# Mutating a minibinder against a putative pterin-4-alpha-carbinolamine dehydratase

The target is a putative pterin-4-alpha-carbinolamine dehydratase from Actinomycetes.

Target sequence: MRMDDASEWQRDGDTIRRTVVASDFRTAIAIVNEIAEQAEALNHHPDIDIRWRTLHLALTTHDAGGLTDLDYKLAARIDGIVADHQA

Starting binder sequence: QDELDRLVRDLVRIHRYTLQESSGRRIKKLSVETKGDFTDVLIIYAYEDGSPSMSFRVRMSNELARRFLRALLF

Predicted complex (target, then binder):
């Protein structure tokens, strides 16, 4: 799977990043809580920078020193969460 | 309905997930700055070894900030 096709995830060295702009602050917070549930389910957690209704997401596997299948699996779940909240 | 109270609870839930005892996370930095009718809240969470986990940087109304910080700290 290509990192830079229509998914909005951009590769930055050993990390993939996505910026999500929600329709409002309440929606951004709902997205973060849903991401947290998936992160707990996978025991794999993103870095999340919350700026009002804008989310900066980053994924890497520190133990592996780079990207693994877990990063891409969580990215796909995040993509689904974001798609469910887009107006 | 009281959408502000719902928002406060959702914000506090994020904090609780981040700081649950089994996680080993703690607040690395908490910064609160009021500018007129708005408050800038910055929280940086990290593991005890300094590894980053989450950051929260939000400009919110003074009332939302007051309710959130009160619920967060007490």
């Amino acid at each position: 799977m290509r990192m830079d096709d229509a998914s909005e995830w951009q590769r930055d060295g050993d990390t993939i990043r996505r910026t999500v702009v929600a329709s409002d602050f309440r929606t951004a917070i709902a997205i973060v809580n849903e991401i947290a549930e998936q992160a707990e389910a996978l025991n794999h957690h993103p870095d999340i920078d919350i700026r009002w209704r804008t989310l900066h997401l980053a994924l890497t596997t520190h133990d592996a020193g780079g990207l693994t299948d877990l990063d891409y699996k969580l990215a796909a779940r995040i993509d689904g969460i974001v798609a469910d909240h887009q107006a | 309905q009281d959408e502000l109270d719902r928002l406060v609870r959702d914000l506090v839930r994020i904090h609780r997930y981040t700081l649950q005892e089994s996680s080993g996370r703690r607040i690395k930095k908490l910064s609160v700055e009021t500018k007129g009718d708005f408050t800038d809240v910055l929280i940086i969470y990290a593991y005890e070894d300094g590894s980053p986990s989450m950051s929260f940087r939000v400009r919110m109304s003074n009332e939302l900030a007051r309710r959130f910080l009160r619920a967060l700290l007490f």

All structures and binding effects described here are computed predictions, not laboratory measurements.

## Design 1

Q: The starting binder is the first baseline. What follows from F to Y at position 38, in strand 2, and S to Y at position 53, in strand 3?

A: Predicted affinity increases sharply, and this becomes the baseline. Y38 rests against target W52, whereas F38 has no stable partner. Y53 lies against target H45, replacing serine's faint contacts. Added aromatic packing may explain the gain, but the binder also shifts, and neither mutation is tested alone.

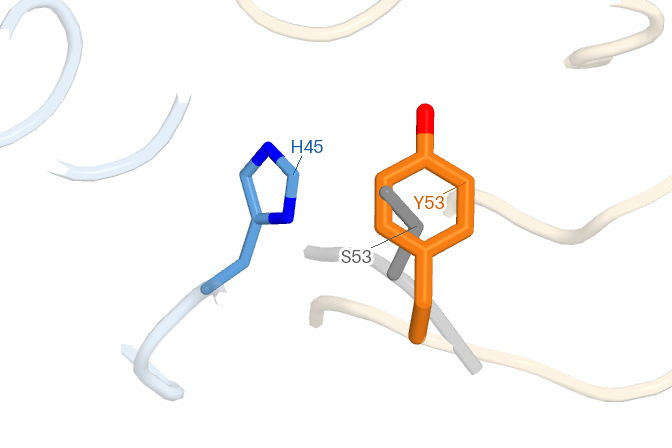
S to Y at position 53 near target H45, with the old binder overlaid on the new pose (old side chain gray, new orange, target blue). Here and below, any dashes link polar atoms that lie close in one sampled model; the text goes by what most predictions agree on, which may be fewer bonds.

## Design 2

Q: What happens with T to H at position 18, in helix 1, and P to M at position 52, in a loop?

A: Predicted affinity decreases, so the baseline stays. Position 18 trades a glancing contact with target E40 for one with H45, and M52 meets target H62 more fully than proline does. Binder R25 loses its hydrogen bond to target N43, which may outweigh that packing.

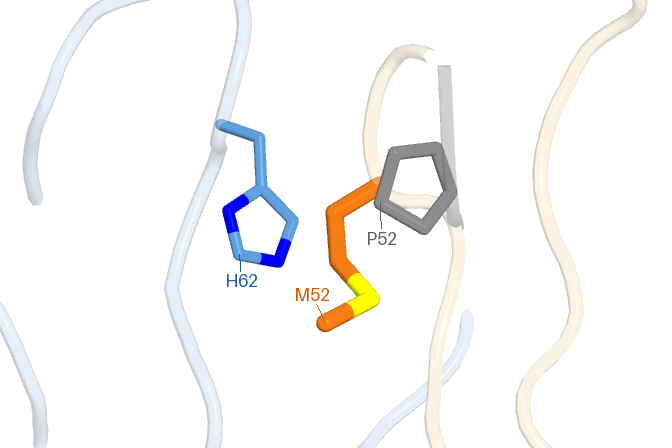
P to M at position 52, beside target H62.

## Design 3

Q: How does T to A at position 18 fare alone?

A: It increases predicted affinity and is carried forward. T18 only grazes target E40, and A18 has no consistent target contact. Binder Q20 now settles against E40, so the smaller side chain may help by making room.

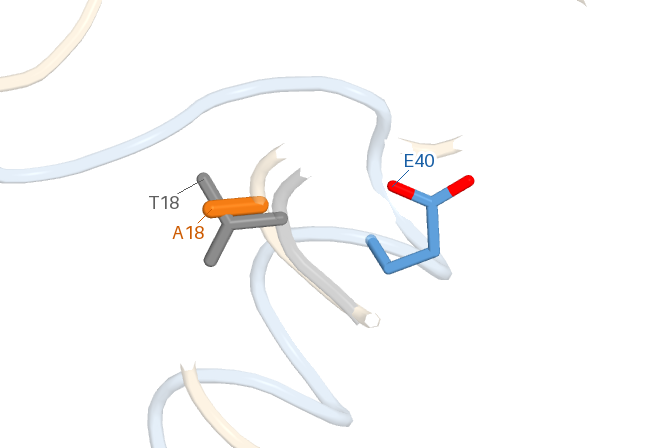
T to A at position 18, with target E40.

## Design 4

Q: In strand 3, what does Y to T at position 53 do?

A: Predicted affinity decreases, and Y53 stays. Tyrosine packs against target H45, which threonine hardly reaches. A short, branched side chain probably cannot replace the broad face that tyrosine offers the histidine ring.

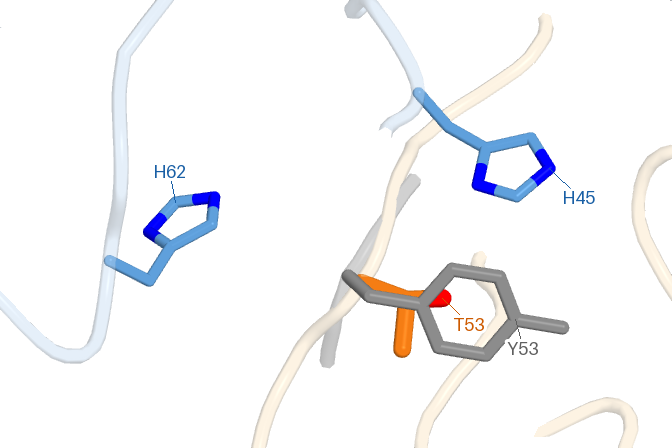
Y to T at position 53, with target H45 and H62.

## Design 5

Q: What is the effect of E to W at position 3, early in helix 1?

A: Predicted affinity is about unchanged, and the baseline stands. Either residue merely brushes target R26, so the large ring adds little interface. Binder R6 stops packing against R26, with no evident net cost.

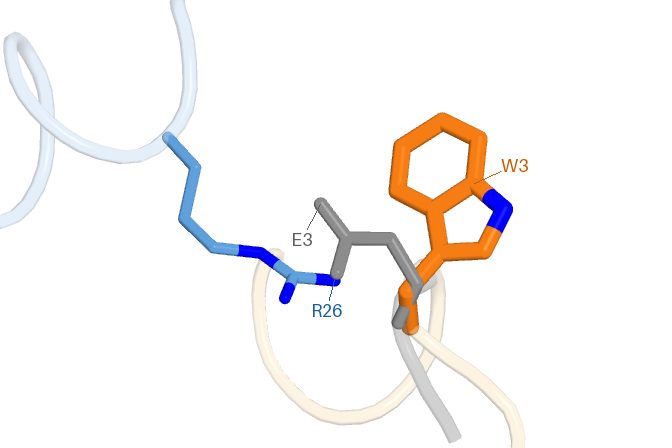
E to W at position 3, near target R26.

## Design 6

Q: Further along helix 1, what comes of I to M at position 14?

A: The mutation decreases predicted affinity and is dropped. I14 sits against V32 and N33 on a target helix. M14 instead packs against target A36 and makes a backbone hydrogen bond to N33. Compact, branched isoleucine seems to fit this patch better than flexible methionine.

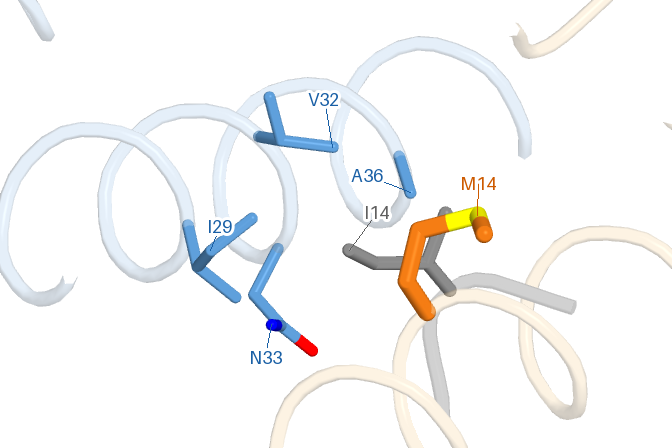
I to M at position 14, among target I29, V32, N33 and A36.

## Design 7

Q: How does the binder respond to F to E at position 56, in strand 3, with S to F at position 61, in a loop?

A: Predicted affinity decreases sharply, and neither is kept. In the baseline, F56 covers target I48 and I50, while S61 skims target W52. The variant cannot be placed reliably, so its contacts are unknown. Putting a charge against two isoleucines is a plausible cause, although F61 may contribute.

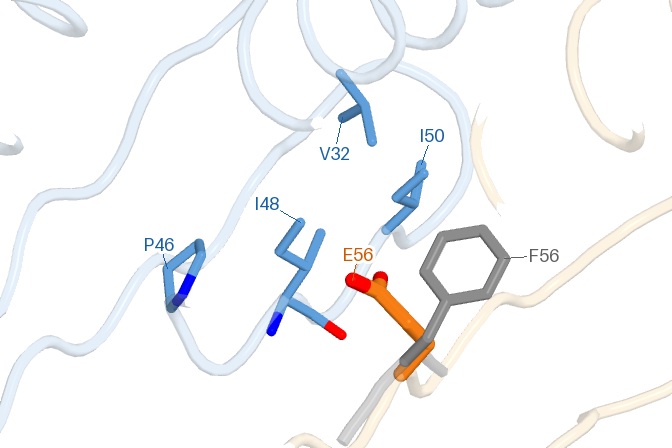
F to E at position 56, overlaid on the earlier pose, with target V32, P46, I48 and I50.

## Design 8

Q: What does Y to W at position 38 do in strand 2?

A: A large decrease in predicted affinity follows, so Y38 remains. Tyrosine's packing against target W52 disappears, and tryptophan finds no lasting partner. Binder Y17, R25 and M54 also lose contacts, suggesting that the bulkier ring disturbs how the binder sits.

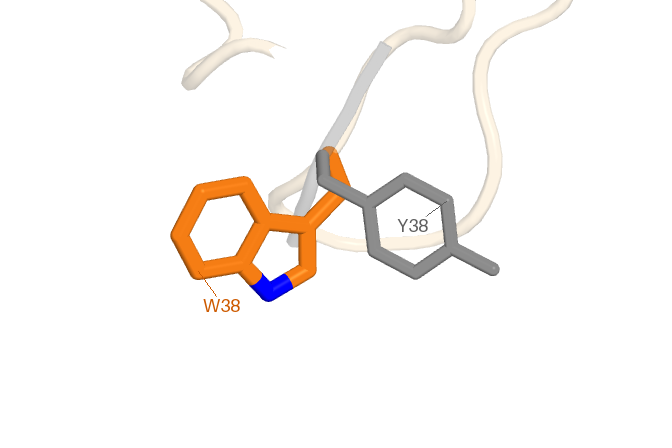
Y to W at position 38, with the old binder overlaid on the new pose.

## Design 9

Q: What results from R to D at position 6, in helix 1?

A: Predicted affinity holds roughly level, and the baseline is retained. R6 packs against target R26 despite their like charges, whereas D6 forms a salt bridge with it. The attraction may simply offset the lost packing.

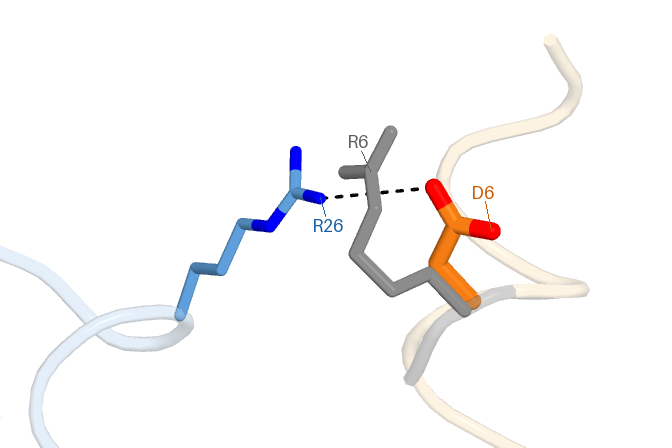
R to D at position 6, beside target R26.

## Design 10

Q: What if helix 1 carries both E to D at position 3 and I to M at position 14?

A: The pair decreases predicted affinity and is set aside. D3 turns a marginal contact with target R26 into a salt bridge, while M14 again trades packing on target V32 and N33 for A36. Given design 6, methionine is the likelier cause.

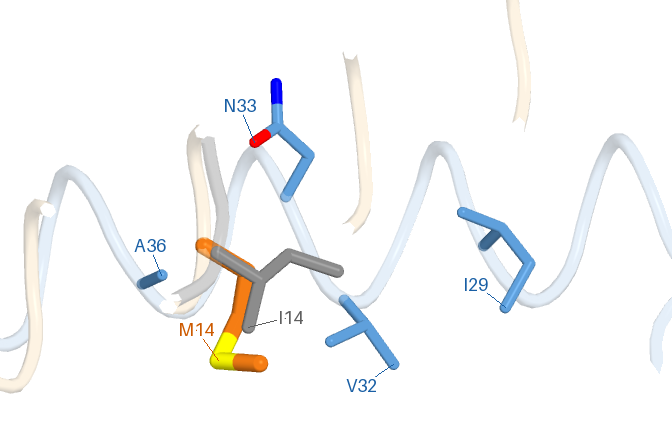
I to M at position 14, with target I29, V32, N33 and A36.

## Design 11

Q: How do R to Y at position 25, in a loop, and R to M at position 59, in strand 3, fare together?

A: Predicted affinity decreases greatly, leaving the baseline in place. R25 has a salt bridge to target E40 and a hydrogen bond to N43, but Y25 only grazes target H45. M59 preserves the backbone bond to target I50 and the packing on W52, and replaces a like-charge encounter with R51 by packing. That looks harmless, so losing R25 is the more probable cause.

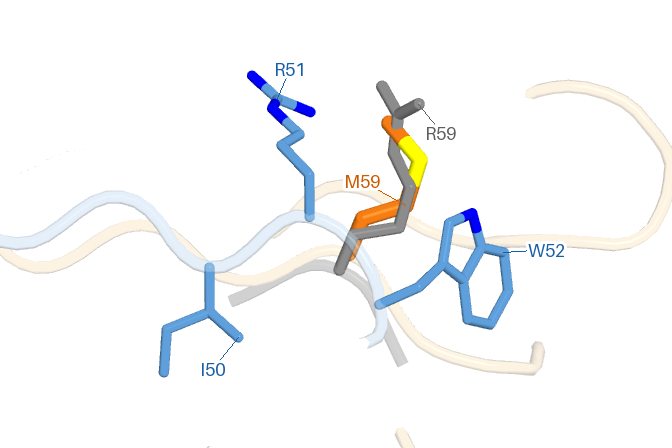
R to M at position 59, with target I50, R51 and W52.

## Design 12

Q: What follows from E to D at position 3, in helix 1, plus F to K at position 56, in strand 3?

A: Predicted affinity decreases steeply, and both are discarded. The binder adopts a different pose, in which position 3 loses its faint contact with target R26. K56 leaves target I48 and I50 for salt bridges with target E8 and D79. Together with design 7, this suggests that the nonpolar patch tolerates neither charge.

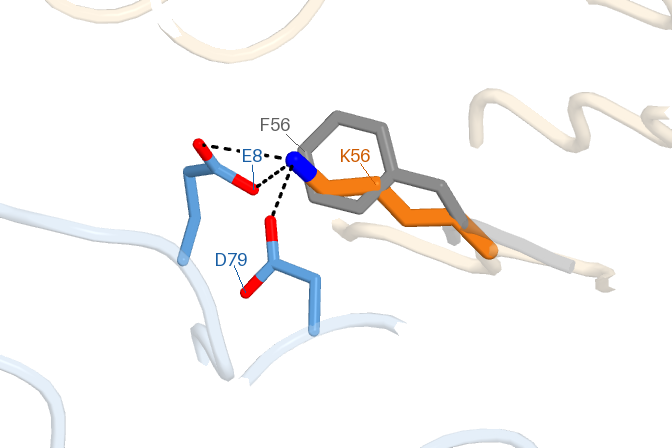
F to K at position 56, with target E8 and D79 and the old binder overlaid on the new pose.

## Design 13

Q: What happens with Y to R at position 17, in helix 1, and M to S at position 54, in strand 3?

A: Predicted affinity increases, and both join the baseline. R17 keeps tyrosine's packing on target A36, E37 and E40 and adds a salt bridge to E40, suiting this acidic patch. S54 exchanges methionine's packing on target H45 for a hydrogen bond to the P46 backbone, and binder Q20 now engages H45. Either mutation, or both, could be responsible.

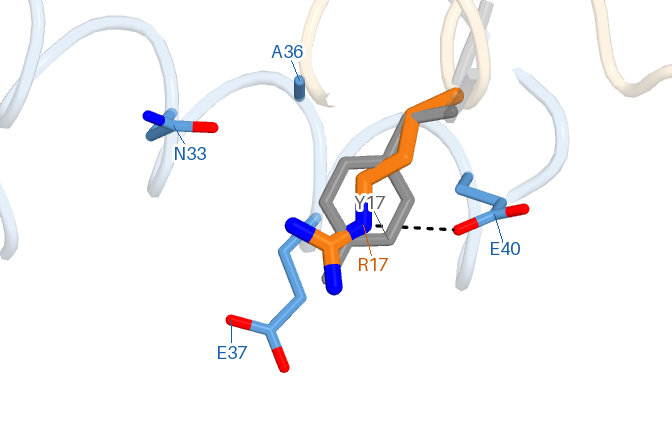
Y to R at position 17, with target N33, A36, E37 and E40.

## Design 14

Q: What is the effect of R to N at position 17?

A: There is a large decrease in predicted affinity, so R17 stays. Asparagine hydrogen-bonds to target E37 but gives up arginine's packing and its salt bridge to E40. Binder Q20 also loses hold of target H45. Since tyrosine makes the same packing contacts as arginine, reach probably matters here, perhaps alongside charge.

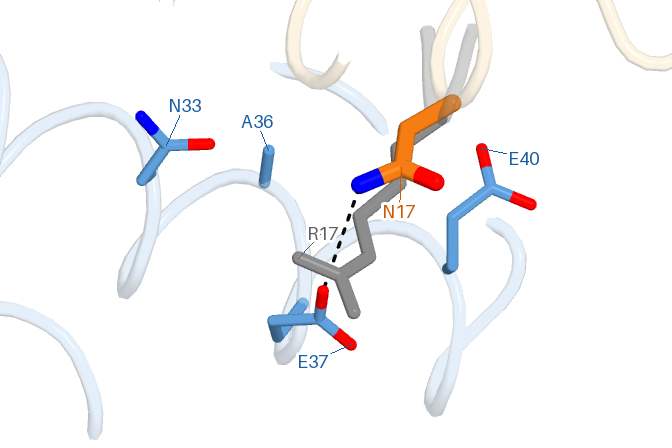
R to N at position 17, with target N33, A36, E37 and E40.

## Design 15

Q: What comes of pairing I to M at position 14, in helix 1, with S to Y at position 55, in strand 3?

A: Predicted affinity decreases sharply, and the baseline holds. M14 still meets target V32 but swaps packing on N33 for a backbone hydrogen bond. Y55 retains the backbone bonds but replaces serine's side-chain hydrogen bond to target D47 with packing. Binder S54 also loses its bond to target P46. Methionine is unfavorable alone, so tyrosine's share is uncertain.

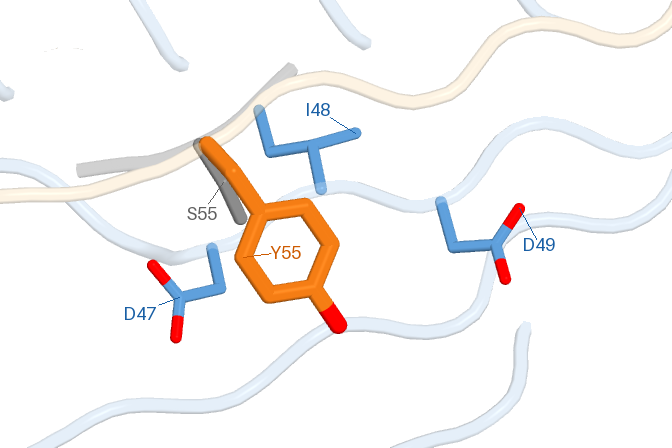
S to Y at position 55, beside target D47, I48 and D49.

## Design 16

Q: How do two loop mutations, Q to G at position 20 and P to D at position 52, affect the binder?

A: Predicted affinity barely moves, and neither is adopted. Glycine gives up glutamine's packing and its hydrogen bonds to target N43 and H45. Position 52 stays marginal, moving from target H62 to H45 and D63. Binder R17 trades its salt bridge for hydrogen bonds to target N33, and binder Y53 stops packing on H45. The contacts do not readily explain why these losses cost so little.

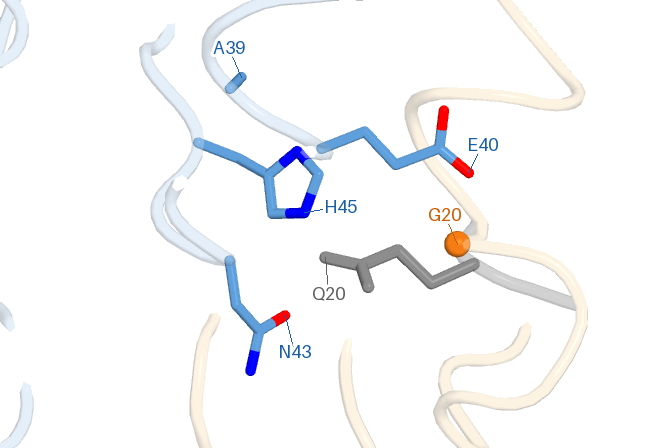
Q to G at position 20, with target A39, E40, N43 and H45.

## Design 17

Q: In strand 3, what does S to F at position 54 do?

A: It decreases predicted affinity, so S54 is kept. Phenylalanine lies against target H45 and I48 but cannot make serine's hydrogen bond to the P46 backbone. Binder R17 also loses its salt bridge to target E40. The extra packing apparently fails to repay these losses.

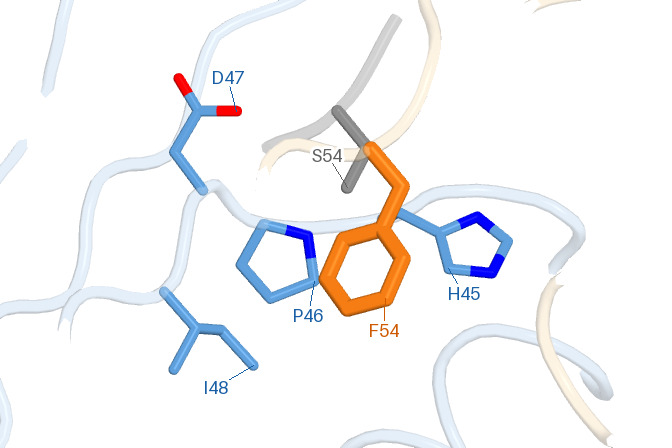
S to F at position 54, with target H45, P46, D47 and I48.

## What the target wants from a binder

Design 13 is the best overall, with predicted affinity far above the start. It carries Y to R at position 17, T to A at 18, F to Y at 38, S to Y at 53 and M to S at 54.

Final binder sequence: QDELDRLVRDLVRIHRRALQESSGRRIKKLSVETKGDYTDVLIIYAYEDGSPYSSFRVRMSNELARRFLRALLF

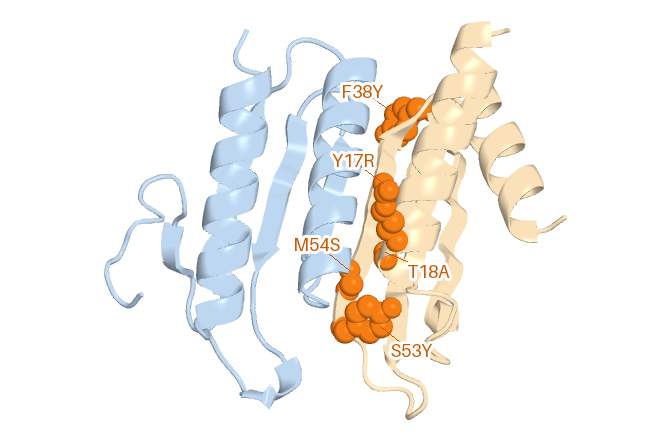
The final complex, with the target pale blue, the binder pale orange and side chains that differ from the start as orange spheres.

The predictions favor a binder whose strand 3 pairs, backbone to backbone, with the target strand at I48 and I50. Nonpolar binder residues L7, F56, V58 and L64 together cover target F25, I29, I48 and I50. Around this core, the preferred residues are tyrosines at 38 and 53, against target W52 and H45, and small hydrogen-bonding serines at 54 and 55, by target P46 and D47.

Facing the target helix, the predictions favor branched I14, a long side chain such as arginine at 17, small A18, and R25 near target E40 and N43. The mutations at binder positions 3 and 6, when tested singly, change little.

The predictions argue against methionine at 14, asparagine at 17, tryptophan at 38, threonine at 53 and phenylalanine at 54. A charge at 56 and tyrosine at 25 or 55 also look unfavorable, though that evidence comes only from paired mutations.